Interviewer: The target is a DUF892 family protein from Bacteroidota: MNATNIQDFSTLLQRLWSIENLLVEAMPGMIEKASNLGLQKSLAHHFEETRQHKVAIEAICKQLGIDPTGGEPDMGLQEILKQGDKELSKGSAETSGEEIDAILINNALQVEQYEMDAYMPAGDAAEFAGFEGVSQRLRLTLAEERQADTKLRFLLKSLYSPTAEIGQMGN

The starting design is a 72-residue minibinder: SIEELRRRLEEAKEEFRRFLRENFGIDSEDFDEDELIEAQQQAAQNPELLKRIEQKYRQYVRLMLALYRAEQ

Here is the predicted structure of the unmutated complex.
Amino acid sequence: MNATNIQDFSTLLQRLWSIENLLVEAMPGMIEKASNLGLQKSLAHHFEETRQHKVAIEAICKQLGIDPTGGEPDMGLQEILKQGDKELSKGSAETSGEEIDAILINNALQVEQYEMDAYMPAGDAAEFAGFEGVSQRLRLTLAEERQADTKLRFLLKSLYSPTAEIGQMGN
Amino acid sequence: SIEELRRRLEEAKEEFRRFLRENFGIDSEDFDEDELIEAQQQAAQNPELLKRIEQKYRQYVRLMLALYRAEQ
């Protein structure tokens, strides 16, 4: 392992920490705005996972002597969250809960894809560097993000298909 | 205090669990997404019941978030 690979890996971890930290700050508002109780429960569950993802990155960074806060706030995720806030701010008292829920779900799906795109190279980099336990932990998070993405897709479909597939959302 | 928020959160969870049991026959220690979707859909035909289920669940969520903030 050379110095360039170590430096690249530190940057990937700092990016992940920034992503999770921004989400921990944003998700309470999303939970409070959800109208569908299943969506609200799913977001609350994923919020707890997000908190644990942040803690996991902090533990990995401590193990490796990396400052998780040493990078910049993640601009890509900030823009995704900002766009979601803009869509929600166009609402009125007569905006349906289903319309609000669709905005929340679509924004959350963009977030999940962004996270998967960030975690995949980080897991690969950890494996390449020989950090097997770190790689396993990062890939566990990737699997949880994929599961969250699947749940959100089912919830979105349930908004358009009132009786279909509700019994299929379990893990 | 954190201890008071924990107590209020447990009370709100138990109140919501009792509400689900009494009004929907849902007897679950840790209500899942499918149970909440079903209960809300059933309640949609009764505006007062719908308001109550949403208010009680949101109270529980509000306390959960308040506890999170207090623990930071």

How does it sit?

Designer: Every structure and outcome here is a computed prediction, not a measurement. The binder's second and third helices lie against a mostly helical patch. Binder Leu36, Ile53 and Tyr57 gather around target Leu37, while binder Gln40 hydrogen-bonds to the backbone of target Ser35 and Leu37. Farther along, binder Leu65 and Tyr68 meet target Phe47. Salt bridges include one from binder Asp30 to target Lys41.

Interviewer: What happens when the binder takes Phe31→Tyr and Leu65→Trp together?

Designer: The predicted effect is negative. In the binder's loop, Tyr31 gains packing and a backbone hydrogen bond with target Lys41, which Phe31 only grazed. On the third helix, Trp65 keeps target Pro28 and Glu32 but loses Phe47. The salt bridge from binder Asp30 also goes. Tryptophan may be too bulky here, though neither mutation is isolated.

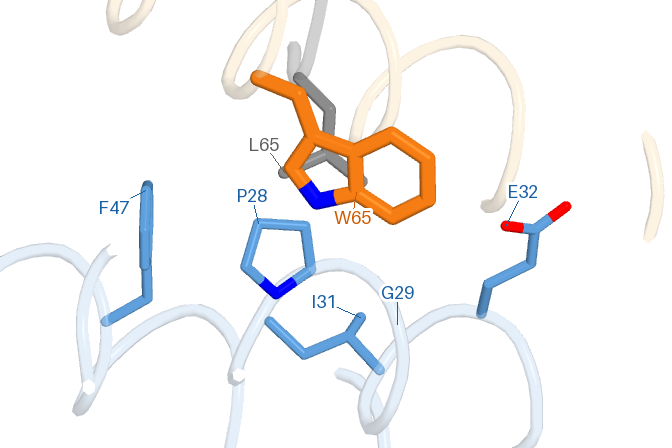
Leu65→Trp near target Pro28, Glu32 and Phe47, with the old side chain gray, the new one orange and target residues blue. Only one of the repeated predictions is pictured each time, with dashes for its possible hydrogen bonds; the description keeps to bonds found in a majority of the models.

Interviewer: And Leu36→Met, on the second helix?

Designer: Predicted affinity decreases sharply. Leucine packs against target Leu37 and Lys41, whereas methionine touches Leu37 and Gly38. Binder Asp30 and Glu33 lose their contacts with that lysine too. Branched leucine may hold this arrangement better than flexible methionine.

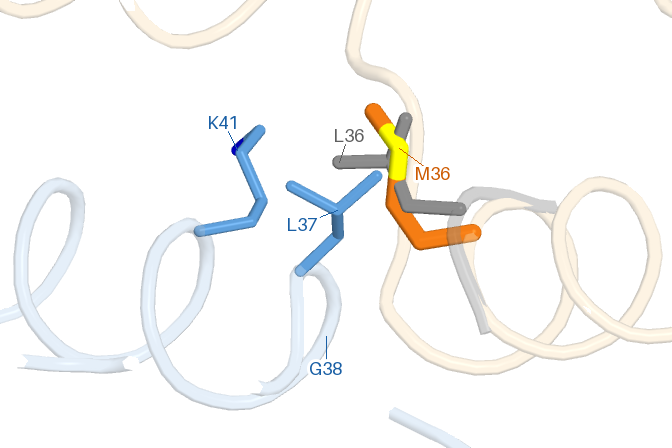
Leu36→Met beside target Leu37, Gly38 and Lys41.

Interviewer: What about Gln40→Asn in the binder?

Designer: That mutant ranks far lower. Asparagine keeps the amide but is a carbon shorter, and only brushes target Asn36 and Leu37. It apparently cannot reach the backbone groups that glutamine bonds to, and nothing replaces those bonds here.

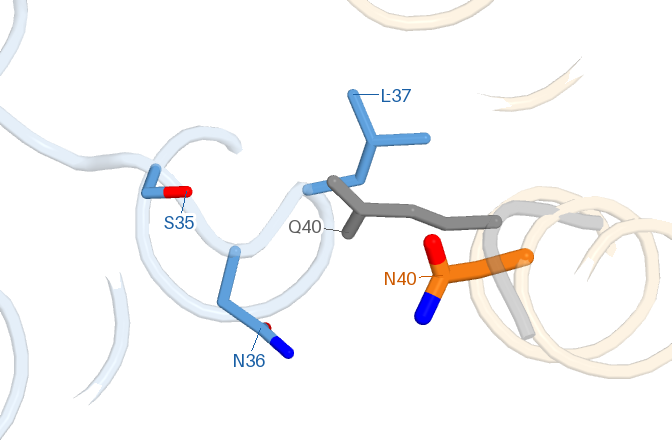
Gln40→Asn beside target Ser35, Asn36 and Leu37.

Interviewer: How does Asp32→Trp with Tyr68→Asn fare?

Designer: It is a large predicted loss, with no reliable placement on the target. Binder Asp32 is a loop residue that hardly meets target Lys41, while Tyr68 lies against target Val24, Phe47 and Arg51. Losing that broad ring could be costly, but the tryptophan may also be responsible.

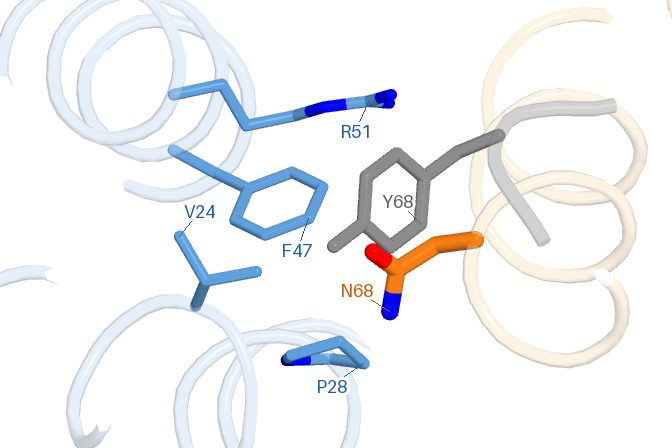
Tyr68→Asn with target Val24, Pro28, Phe47 and Arg51.

Interviewer: And Val61→Met, on the third helix?

Designer: Predicted affinity increases. Valine touches target Gln40, while the longer methionine reaches target Ile31 and Ala44. A nonpolar chain settling against nonpolar partners plausibly explains the gain. This becomes the best design so far, and Met61 carries forward.

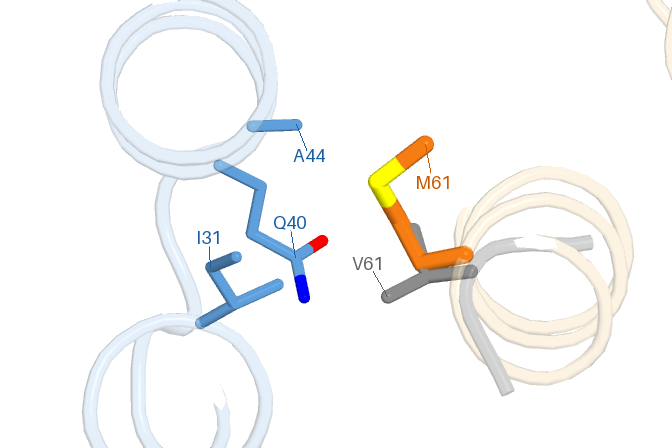
Val61→Met among target Ile31, Gln40 and Ala44.

Interviewer: On that design, what do Leu36→Met and Tyr57→His do?

Designer: Their predicted effect is strongly negative, and the binder has no dependable pose. Both original residues pack against target Leu37 and Lys41, so the pair may disturb one patch from both sides.

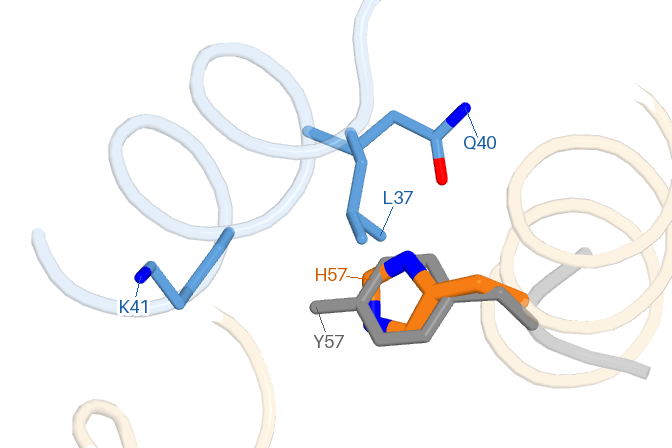
Tyr57→His with target Leu37, Gln40 and Lys41.

Interviewer: And Tyr57→His alone?

Designer: It ranks far below the best design so far. Histidine keeps tyrosine's partners, target Leu37, Gln40 and Lys41, and adds a hydrogen bond to that glutamine. However, the binder's own Gln40 loses its bonds to the target backbone. The smaller, more polar ring may support the surrounding packing less well.

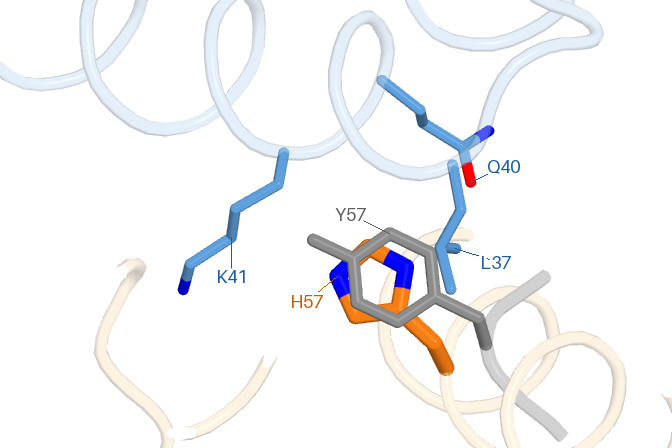
Tyr57→His alone, beside target Leu37, Gln40 and Lys41.

Interviewer: What does Leu65→Tyr do?

Designer: Predicted affinity decreases steeply, and no trustworthy pose emerges. Binder Leu65 nestles among target Pro28, Ile31, Glu32 and Phe47. Taken with the tryptophan mutant, this suggests that the space suits a compact aliphatic chain better than a large ring.

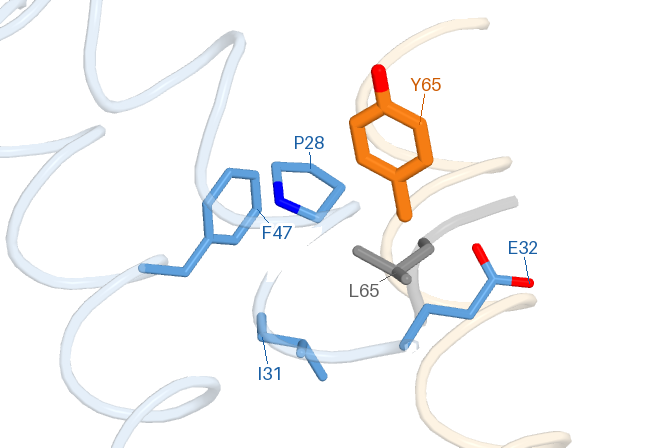
Leu65→Tyr among target Pro28, Ile31, Glu32 and Phe47.

Interviewer: And Phe31→Leu, in the binder's loop?

Designer: A large predicted loss follows, again without a convincing pose. The phenylalanine only skims target Lys41, so its contacts don't explain this. Its ring might help shape the binder itself.

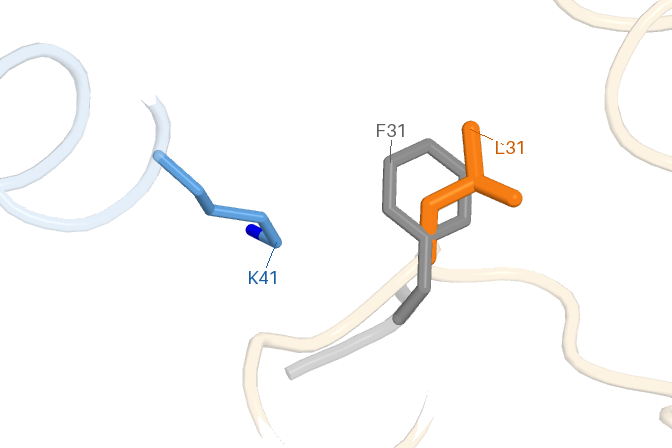
Phe31→Leu near target Lys41.

Interviewer: What if the binder combines Gln40→Asn and Tyr57→His?

Designer: The mutant ranks much lower and cannot be placed with confidence. The original residues both touch target Leu37, with glutamine also bonding to its backbone. Shrinking both probably leaves that area poorly supported.

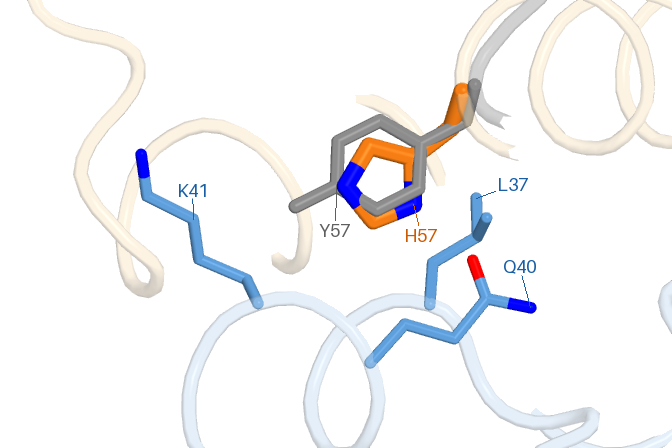
Tyr57→His in the double mutant, with target Leu37, Gln40 and Lys41.

Interviewer: How about Leu36→Met with Met64→Tyr?

Designer: The predicted effect is heavily negative. Binder Met36 retains target Leu37 and Lys41. On the third helix, Tyr64 keeps methionine's contact with target Phe47 and adds packing and a hydrogen bond with Glu48. Elsewhere, binder Asp30, Ile37 and Tyr68 lose target Lys41, Gly38 and Val24, respectively. Those scattered losses may outweigh the new bond.

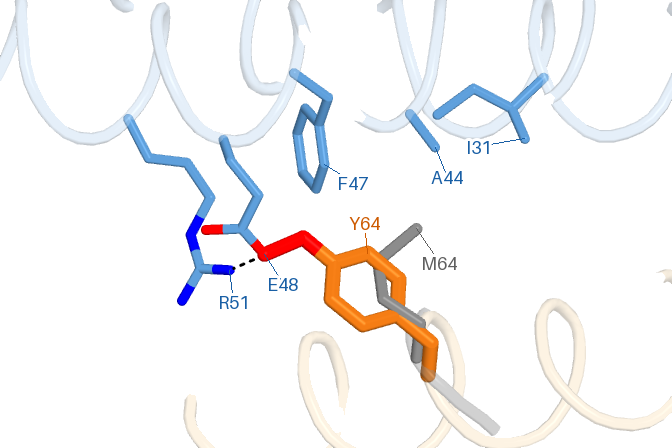
Met64→Tyr with target Ile31, Ala44, Phe47, Glu48 and Arg51.

Interviewer: And Leu36→Val?

Designer: Predicted affinity decreases greatly, with no credible pose. Valine is shorter and less favorable in helices, so it may fail to cover target Leu37 and Lys41 as leucine does, or may unsettle the binder's helix.

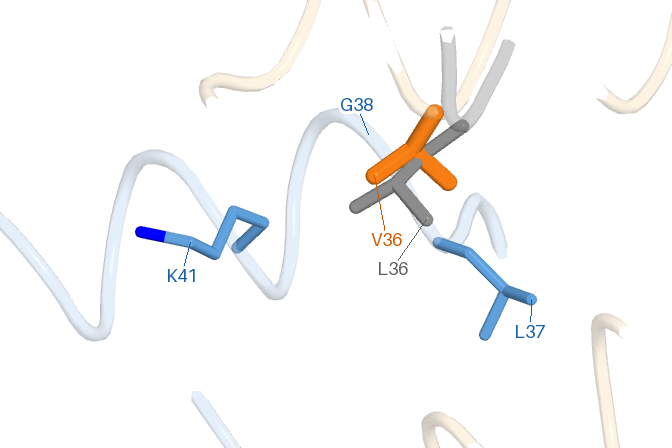
Leu36→Val beside target Leu37, Gly38 and Lys41.

Interviewer: What about the binder's neighboring position, with Ile37→Thr?

Designer: That brings a large predicted loss. Isoleucine rests on target Gly38 and Leu155, while the smaller, polar threonine just grazes Gly170. Binder Glu33 loses packing on target Gly38 and Ser42, although the third helix picks up contacts. Removing nonpolar bulk seems to let the binder shift.

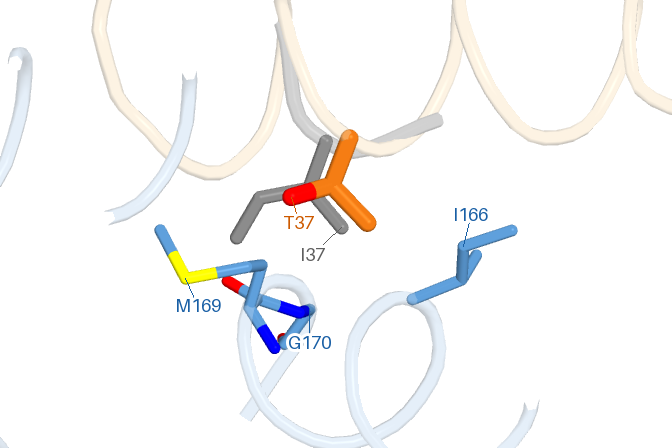
Ile37→Thr near target Ile166, Met169 and Gly170, with the earlier binder overlaid on the mutant's pose.

Interviewer: And Gln40→Asn together with Ile53→Ala?

Designer: This pair ranks higher and becomes the best design so far, keeping Met61. Binder Asn40 gives up glutamine's backbone bonds, and Ala53, on the third helix, scarcely touches target Leu37, where isoleucine packed. Binder Asp30 and Glu33 also lose contacts. But binder Glu54 now packs against target Ser35 and Leu37 and makes a backbone hydrogen bond with target Gln40.

Trimming both side chains may let the third helix settle differently. Alanine can't take sole credit, since it never appears alone and the earlier single asparagine mutant also lacked Met61.

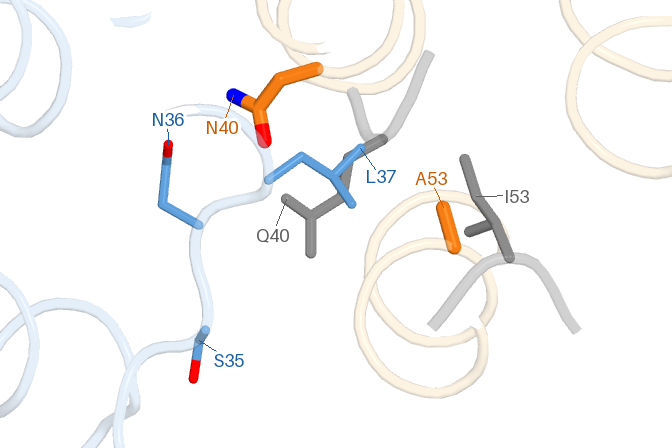
Gln40→Asn and Ile53→Ala with target Ser35, Asn36 and Leu37.

Interviewer: What do Leu36→Met and Met64→Tyr do on this background?

Designer: Predicted affinity is essentially unchanged, so neither is kept. Binder Met36 preserves leucine's partners, and Tyr64 hydrogen-bonds to target Glu48, where Met64 only brushed Ala44. Meanwhile, binder Phe31 and Glu54 lose backbone hydrogen bonds, and Tyr57 leaves target Lys41. Gains and losses may cancel. The same pair ranked far lower before, so its cost depends on the surrounding design.

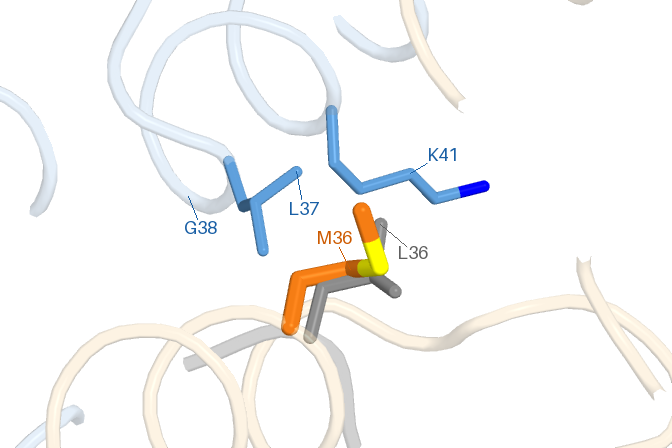
Leu36→Met in the double mutant, beside target Leu37, Gly38 and Lys41.

Interviewer: Which design is best overall?

Designer: The one carrying Gln40→Asn, Ile53→Ala and Val61→Met, which ranks above the start and has a confidently predicted interface. Its sequence is: SIEELRRRLEEAKEEFRRFLRENFGIDSEDFDEDELIEANQQAAQNPELLKRAEQKYRQYMRLMLALYRAEQ

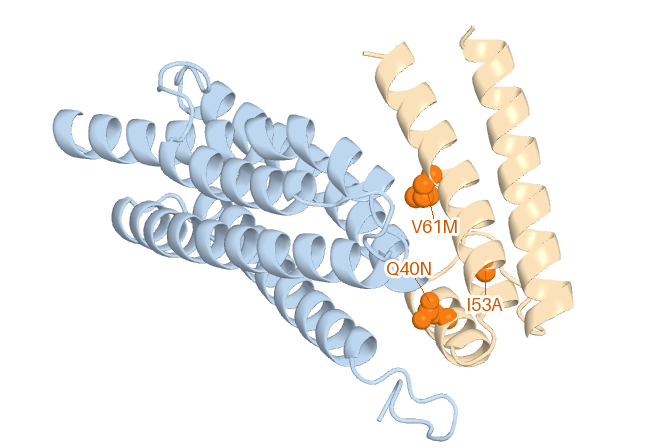
The final complex, with the target pale blue, the binder pale orange and the side chains that differ from the start as orange spheres.

Interviewer: So what does this target want from a binder?

Designer: The predictions favor close packing around target Leu37 and Lys41, supplied by binder Leu36 and the ring of Tyr57, with nonpolar Ile37 alongside and Phe31 in the loop. Along the third helix, they favor long, flexible Met61 reaching target Ile31, compact Leu65 between target Pro28 and Phe47, and probably aromatic Tyr68 against target Phe47 and Arg51.

Polar contacts border that packing in the final model. Binder Glu54 and Arg58 engage the target around Ser35 and Gln40, while binder Arg62 and Arg69 meet target Glu32. Short side chains at binder positions 40 and 53 are favored as a pair, in the presence of Met61.

The predictions argue against large rings at binder position 65, histidine at 57, threonine at 37, leucine at 31 and valine at 36, where methionine is at best tolerated. They also caution against judging a mutation by a new hydrogen bond, because contacts elsewhere can be lost as it forms.